Student: The target is an Lpp-LpqN domain-containing protein from Actinomycetes: MSTDEIRAIELLSRVSYGRVATSMRAMPFVAPARHIVADGRVLLRLHRGLGYHRACNGSVVAYGADNFSSGSANLWSVQFTGTAEIVEPTAEELAEFGTEPELVDGEAFDPVYMRIEPQFVTVHALDYASETPGTRPAPHSVRRHLHHVA

The starting design is a 63-residue minibinder: SHMTRAEMIMEALKSMFRVAAMATAKMLREGELTYDEVEAYVREEFSEVDADVFLEALDEAMQ

A model of the two together, with the target as the first chain:
Amino acid sequence: MSTDEIRAIELLSRVSYGRVATSMRAMPFVAPARHIVADGRVLLRLHRGLGYHRACNGSVVAYGADNFSSGSANLWSVQFTGTAEIVEPTAEELAEFGTEPELVDGEAFDPVYMRIEPQFVTVHALDYASETPGTRPAPHSVRRHLHHVA
Amino acid sequence: SHMTRAEMIMEALKSMFRVAAMATAKMLREGELTYDEVEAYVREEFSEVDADVFLEALDEAMQ
Repeated sequence: MSTDEIRAIELLSRVSYGRVATSMRAMPFVAPARHIVADGRVLLRLHRGLGYHRACNGSVVAYGADNFSSGSANLWSVQFTGTAEIVEPTAEELAEFGTEPELVDGEAFDPVYMRIEPQFVTVHALDYASETPGTRPAPHSVRRHLHHVA
Repeated sequence: SHMTRAEMIMEALKSMFRVAAMATAKMLREGELTYDEVEAYVREEFSEVDADVFLEALDEAMQ
């Protein structure tokens, strides 16, 4: 697992929700999803009634999460791109997903689970000088090039 | 390298749409969709910010 993947997985573990995006018959869609991290992979819980699992299954998707709404001055975002597939979670994974909504858009919740096998990972961070002491990012292995191209 | 908050948010949104934008661009080039049809769809289905960002990603994919 690359340094970017290790960092991305750690950041993803700090939040419970993200957004999955892909294409269905050349039209884009984006949807919120509950996620967990298991064995270095992203698992999603979706509502079957929305049909997003059909568009994502066997397709390349992007899954992103961030802390933009946290109120923290230190912002991060992660994105995983990879193939998604329908899976059956283990009992431990089900317990980690935790409580389910009763209704999604007025319909009884009907869970379906997907796993993303990451093929490409992007991490961005805004880190201020007073951040966590003693732990160093690995800056020479992290690509943060888009806003300071010389 | 240091991104502003706005730049990070924009990059995160744009990155989510790149795969979808490439697929849509292919259909536009093949004449299977029109740009107006795509724009109407995203304006109806997405937030204003997401629609703007997707259309920007689409414009880039069409280049």

How does it sit on the target?

Tutor: It has three helices, but the prediction cannot place it reliably. Every structure and binding effect we discuss is computed, not measured. Each mutant is a changed binder, built on and compared with the best design so far, the template.

Student: What about H2L/Y41F, in a loop and helix 2? Neither old residue has dependable contacts.

Tutor: The modelled interaction gets weaker. This mutant has no reliable placement either, so contacts cannot explain the loss.

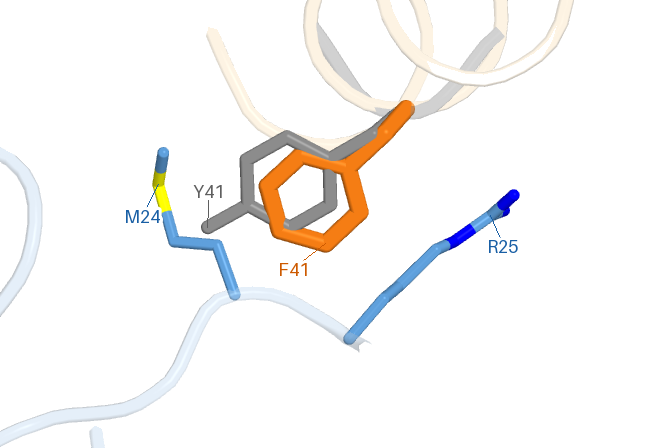
Y41F near target M24 and R25, with the old binder overlaid on the new pose, the old side chain gray, the new one orange and target residues blue. Each close-up shows one of several predicted models, with close polar atoms joined by dashes; the discussion ignores those that don't recur across predictions.

Student: And L13K, putting a charge in helix 1, where the leucine's partners are unknown?

Tutor: It is predicted to bind worse, and its position stays uncertain. Lysine might disturb hydrophobic packing, but that is a guess.

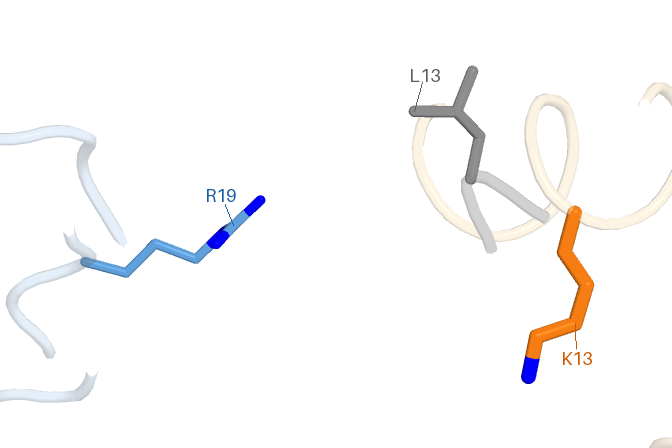
L13K beside target R19.

Student: S1Y/Y41G alters the first residue and helix 2, again without known partners. What happens?

Tutor: A predicted loss, with no settled pose. Glycine can loosen a helix, though either change could be responsible.

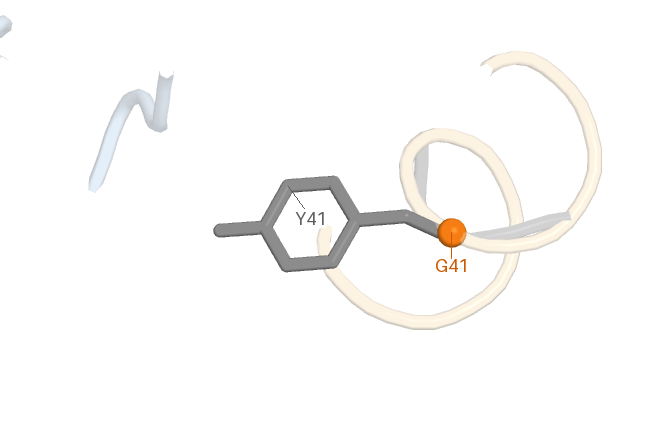
Y41G, with the old binder overlaid on the new pose.

Student: How about F46S, removing a loop ring whose contacts are uncertain?

Tutor: That is predicted to diminish binding. Losing hydrophobic surface may matter, but there is no trustworthy pose to show it.

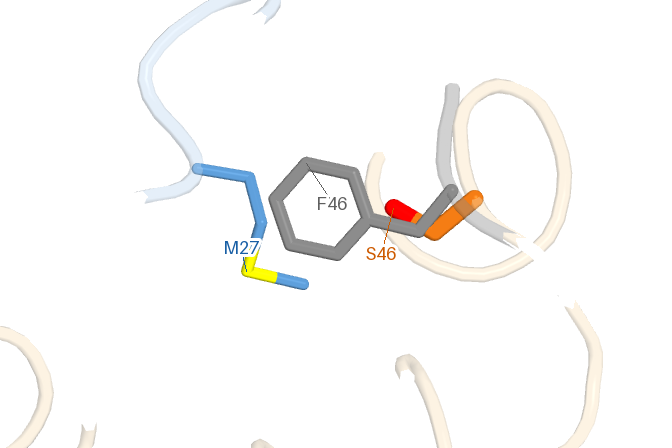
F46S near target M27, with the old binder overlaid on the new pose.

Student: M16F makes a helix 1 methionine aromatic. Its partners are also unknown. How does that fare?

Tutor: The modelled interface improves, and this becomes the template. The binder now has a definite placement: F16 lies against target strand residues R19, V20, A21, V30, A62 and G64, while its backbone hydrogen-bonds to target Q79. The small alanines and glycine probably leave a hollow that a rigid ring fills better than flexible methionine.

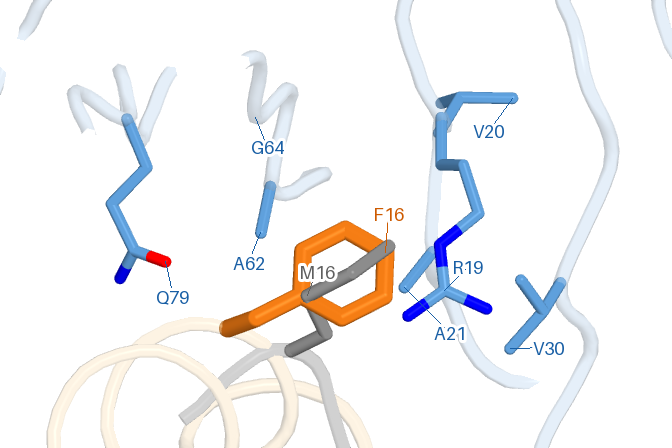
M16F among target R19, V20, A21, V30, A62, G64 and Q79.

Student: In helix 3, F54 rests on target P28. What does F54T do?

Tutor: It brings a large predicted loss, and the placement becomes unreliable. Aromatic rings stack well on proline, and threonine is probably too short to substitute.

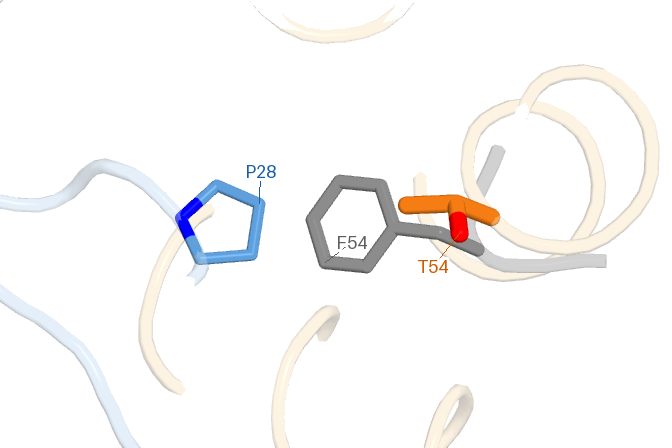
F54T near target P28, overlaid on the template's pose.

Student: The backbone of S15, in helix 1, hydrogen-bonds to target Q79. And S15R?

Tutor: The modelled interaction gets much weaker, with no clear pose. A long, charged side chain may not fit so close to the target's strands.

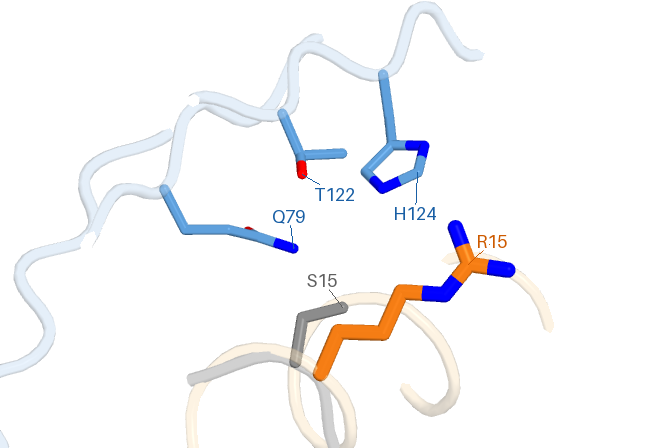
S15R with target Q79, T122 and H124.

Student: Loop residue T4 just grazes target L126. What comes of T4I?

Tutor: It is predicted to bind worse and no longer docks consistently. Such a marginal contact does not explain why.

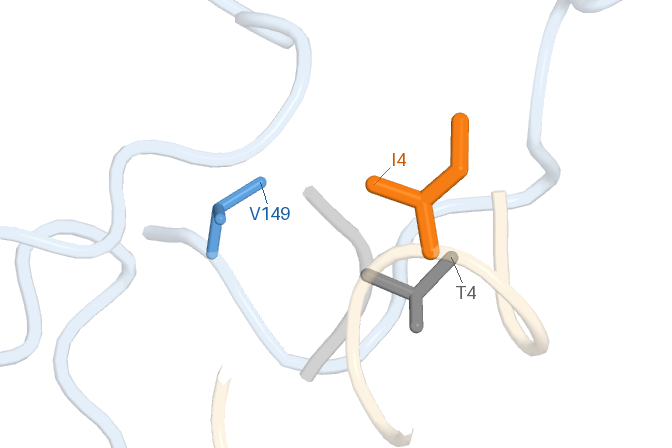
T4I near target V149.

Student: M8, in helix 1, meets target F68, L75, W76, H124, A125 and L126. How does M8F do?

Tutor: A predicted gain, so it joins the template. F8 keeps those partners except W76. The ring presumably fits this largely hydrophobic patch more snugly, even without reaching new residues.

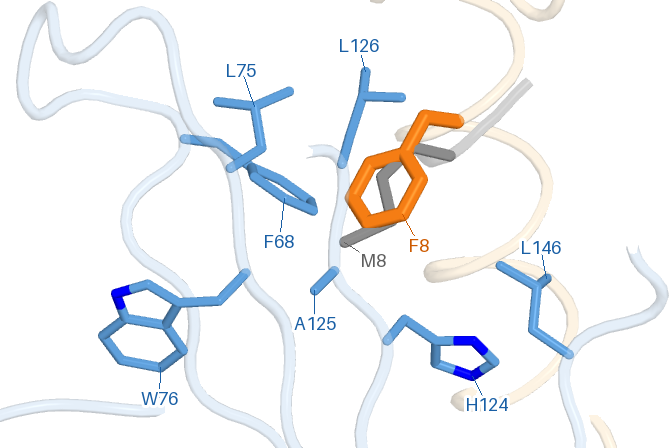
M8F among target F68, L75, W76, H124, A125 and L126.

Student: F17 in helix 1 leans on target V30, and V42 in helix 2 brushes target P28. What about F17G/V42Y?

Tutor: The modelled interface deteriorates sharply, leaving no dependable pose. Glycine removes a ring and may destabilize the helix, while tyrosine may crowd its neighbours. Their effects cannot be separated.

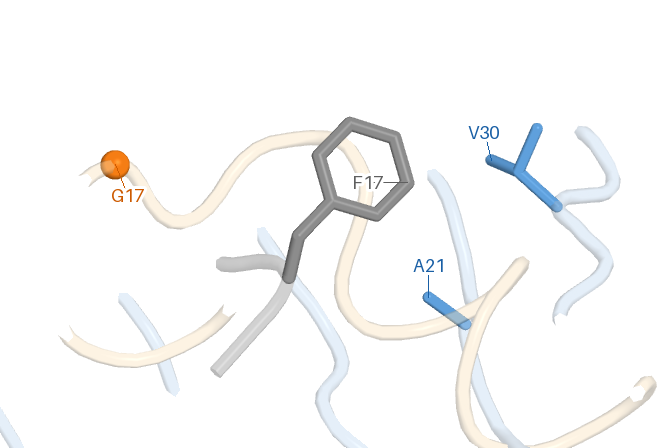
F17G near target A21 and V30, overlaid on the template's pose.

Student: A23, in helix 1, only skims target S23. What does A23G do?

Tutor: Predicted binding is about the same, so the template stays. Glycine skims that serine too, suggesting the methyl group contributes little.

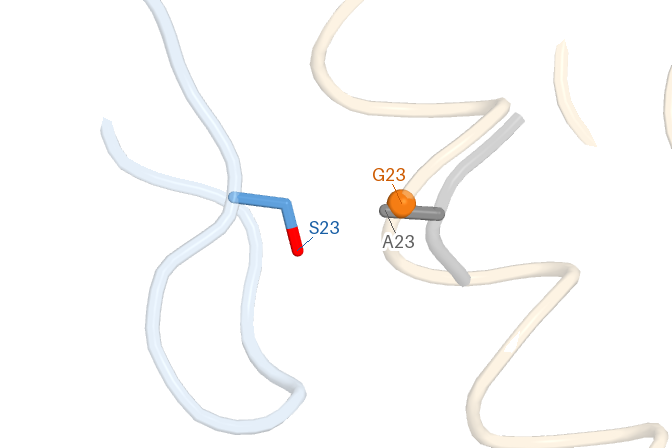
A23G beside target S23.

Student: F16 sits against target R19, V20, A21, V30, A62, Y63 and G64. What happens with F16W?

Tutor: It is predicted to bind far worse and cannot be placed with confidence. Since phenylalanine beats both methionine and tryptophan, the hollow seems to suit a ring of limited size.

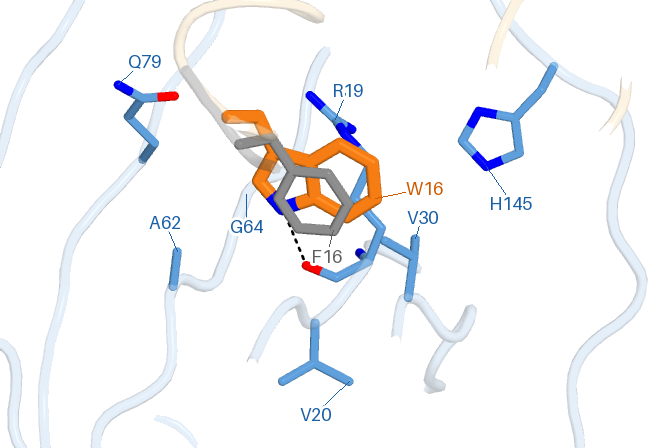
F16W among target R19, V20, V30, A62, G64 and Q79.

Student: F8 covers the patch around target F68 and L75, and F46 lies on target P28, F29 and V30. And F8W/F46Y?

Tutor: A large predicted loss, with an uncertain pose. Tryptophan could be too bulky, or the tyrosine hydroxyl could be buried without a partner. Neither change is isolated here.

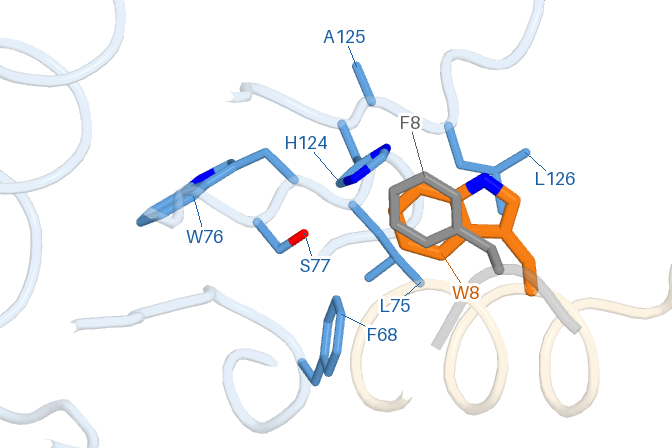
F8W among target F68, L75, W76, S77, H124, A125 and L126.

Student: V53, in helix 3, makes no consistent contact with the target. What about V53A?

Tutor: It is predicted to boost binding and is carried forward. A53 has no regular target partner either. Elsewhere, F16 now packs against target Q79 and binder V38 against target M27, while the backbone hydrogen bonds from S15 and F16 to Q79 disappear. The smaller residue may let the helices settle differently.

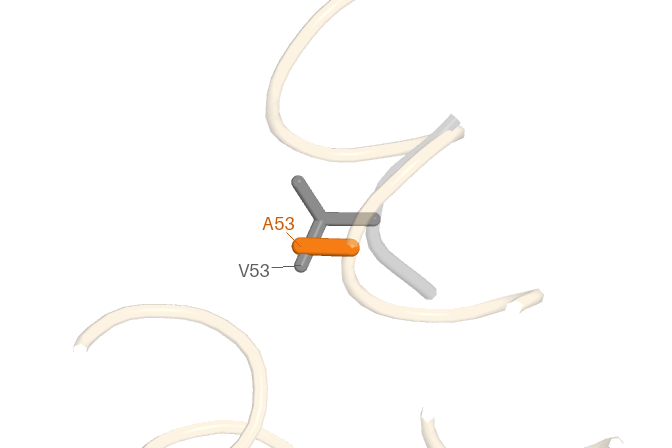
V53A in close-up.

Student: Binder S15 now hydrogen-bonds to target Q79 and H124, and presses against that histidine. How does S15A fare?

Tutor: The modelled interaction holds level, and serine stays. Alanine hardly reaches either residue, and binder A12 and A20 lose their packing with target H124 and P28, respectively. Given the arginine result, small size seems more important here than hydrogen bonding.

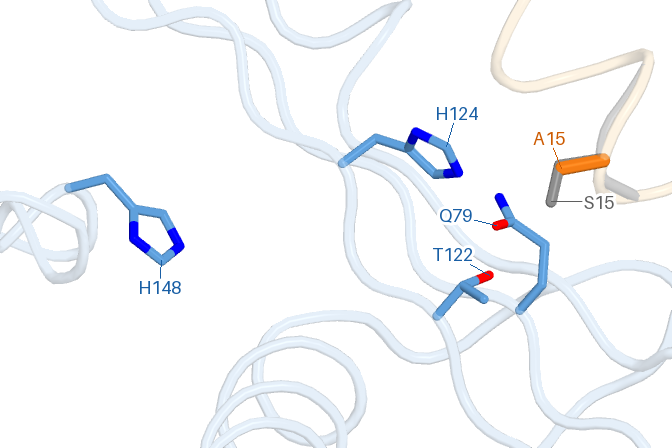
S15A with target Q79, T122, H124 and H148.

Student: What about F54Y, adding a hydroxyl to the ring on target P28?

Tutor: There is no real predicted difference, so it is not kept. Tyrosine still rests on P28, although binder A20 loses its contact there. Set beside threonine, this suggests the ring is what counts.

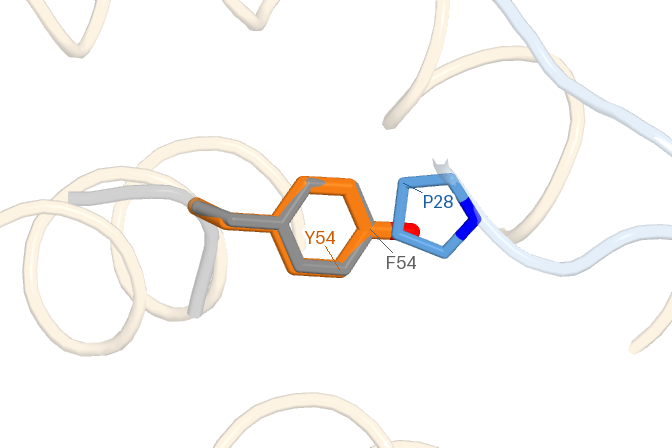
F54Y beside target P28.

Student: Loop residue M3 has a glancing contact with target L126. And M3R?

Tutor: It is predicted to bind about equally, leaving the template as it is. Arginine finds no lasting partner. Binder T4 gains packing with target L126, while S15 loses its hydrogen bond to target H124. Position 3 looks peripheral.

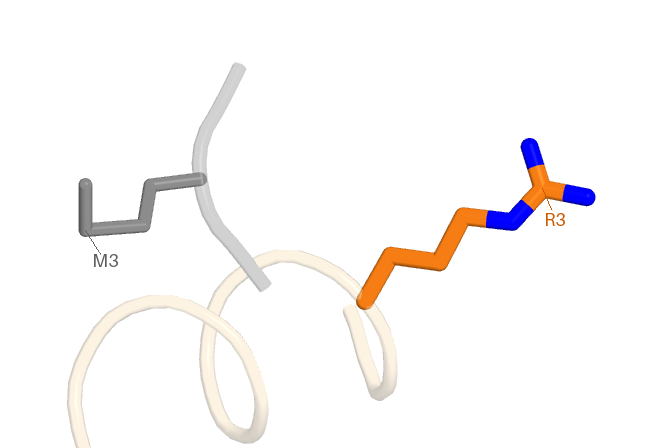
M3R, with the old binder overlaid on the new pose.

Student: Binder A23 skims target S23, and loop residue L33 lies against target A26 and M27. What does A23G/L33V do?

Tutor: The modelled interaction gets stronger, and both changes enter the template. G23 grazes target S23 and R25, and V33 keeps only A26. Binder V19 gains target V61, while Y41 loses a hydrogen bond to the backbone of target P28. Smaller side chains may let the binder reseat. A23G alone is neutral on an earlier template, which points to L33V or the combination.

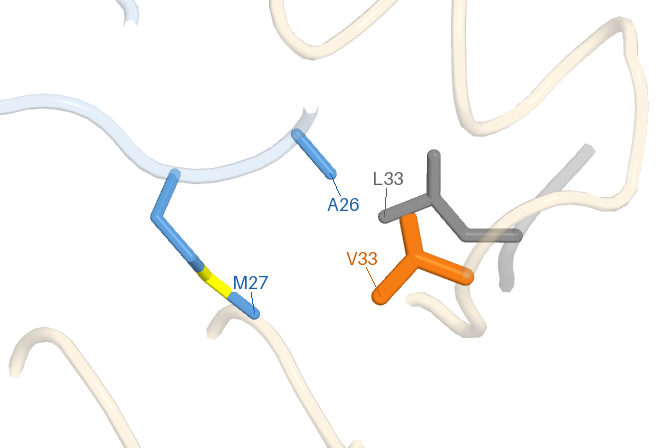
L33V with target A26 and M27.

Student: E37, in helix 2, scarcely reaches target M27. What does reversing its charge with E37K do?

Tutor: Predicted binding hardly moves, and glutamate stays. Lysine makes the same faint contact, so charge probably matters little here.

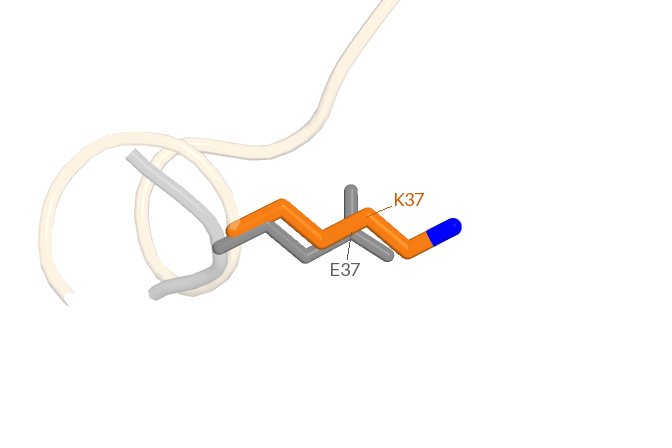
E37K in close-up.

Student: Which design is best overall?

Tutor: M8F/M16F/A23G/L33V/V53A, which has a confidently modelled interface and is predicted to bind far better than the start: SHMTRAEFIMEALKSFFRVAAMGTAKMLREGEVTYDEVEAYVREEFSEVDADAFLEALDEAMQ

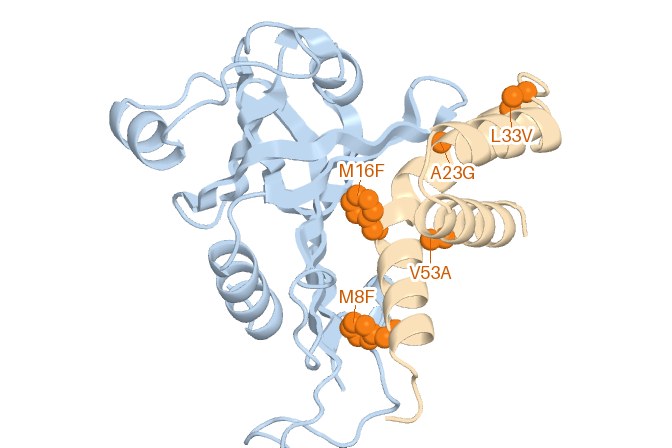
The whole final complex, with the target pale blue, the binder pale orange and side chains differing from the start as orange spheres.

Student: So what does this target want from a binder?

Tutor: The predictions favor closely fitted hydrophobic side chains. Helix 1 supplies phenylalanine at 16 for the strand surface around target A21, V30, A62 and G64, and at 8 for target F68, L75 and H124 to L126. Binder I9, F17 and V19 extend that packing. Binder Y41, V42, F46 and F54 gather around target P28, with an aromatic ring favored at 54. Polar links include a salt bridge from binder D50 to target R19, and hydrogen bonds from binder R5 and T24 to the backbones of target S72 and A26, though no mutant tests these.

The predictions also favor serine or alanine at 15, alanine at 53, and glycine at 23 together with valine at 33. They argue against tryptophan at 16, arginine at 15, isoleucine at 4, and trading the rings at 46 or 54 for small polar side chains.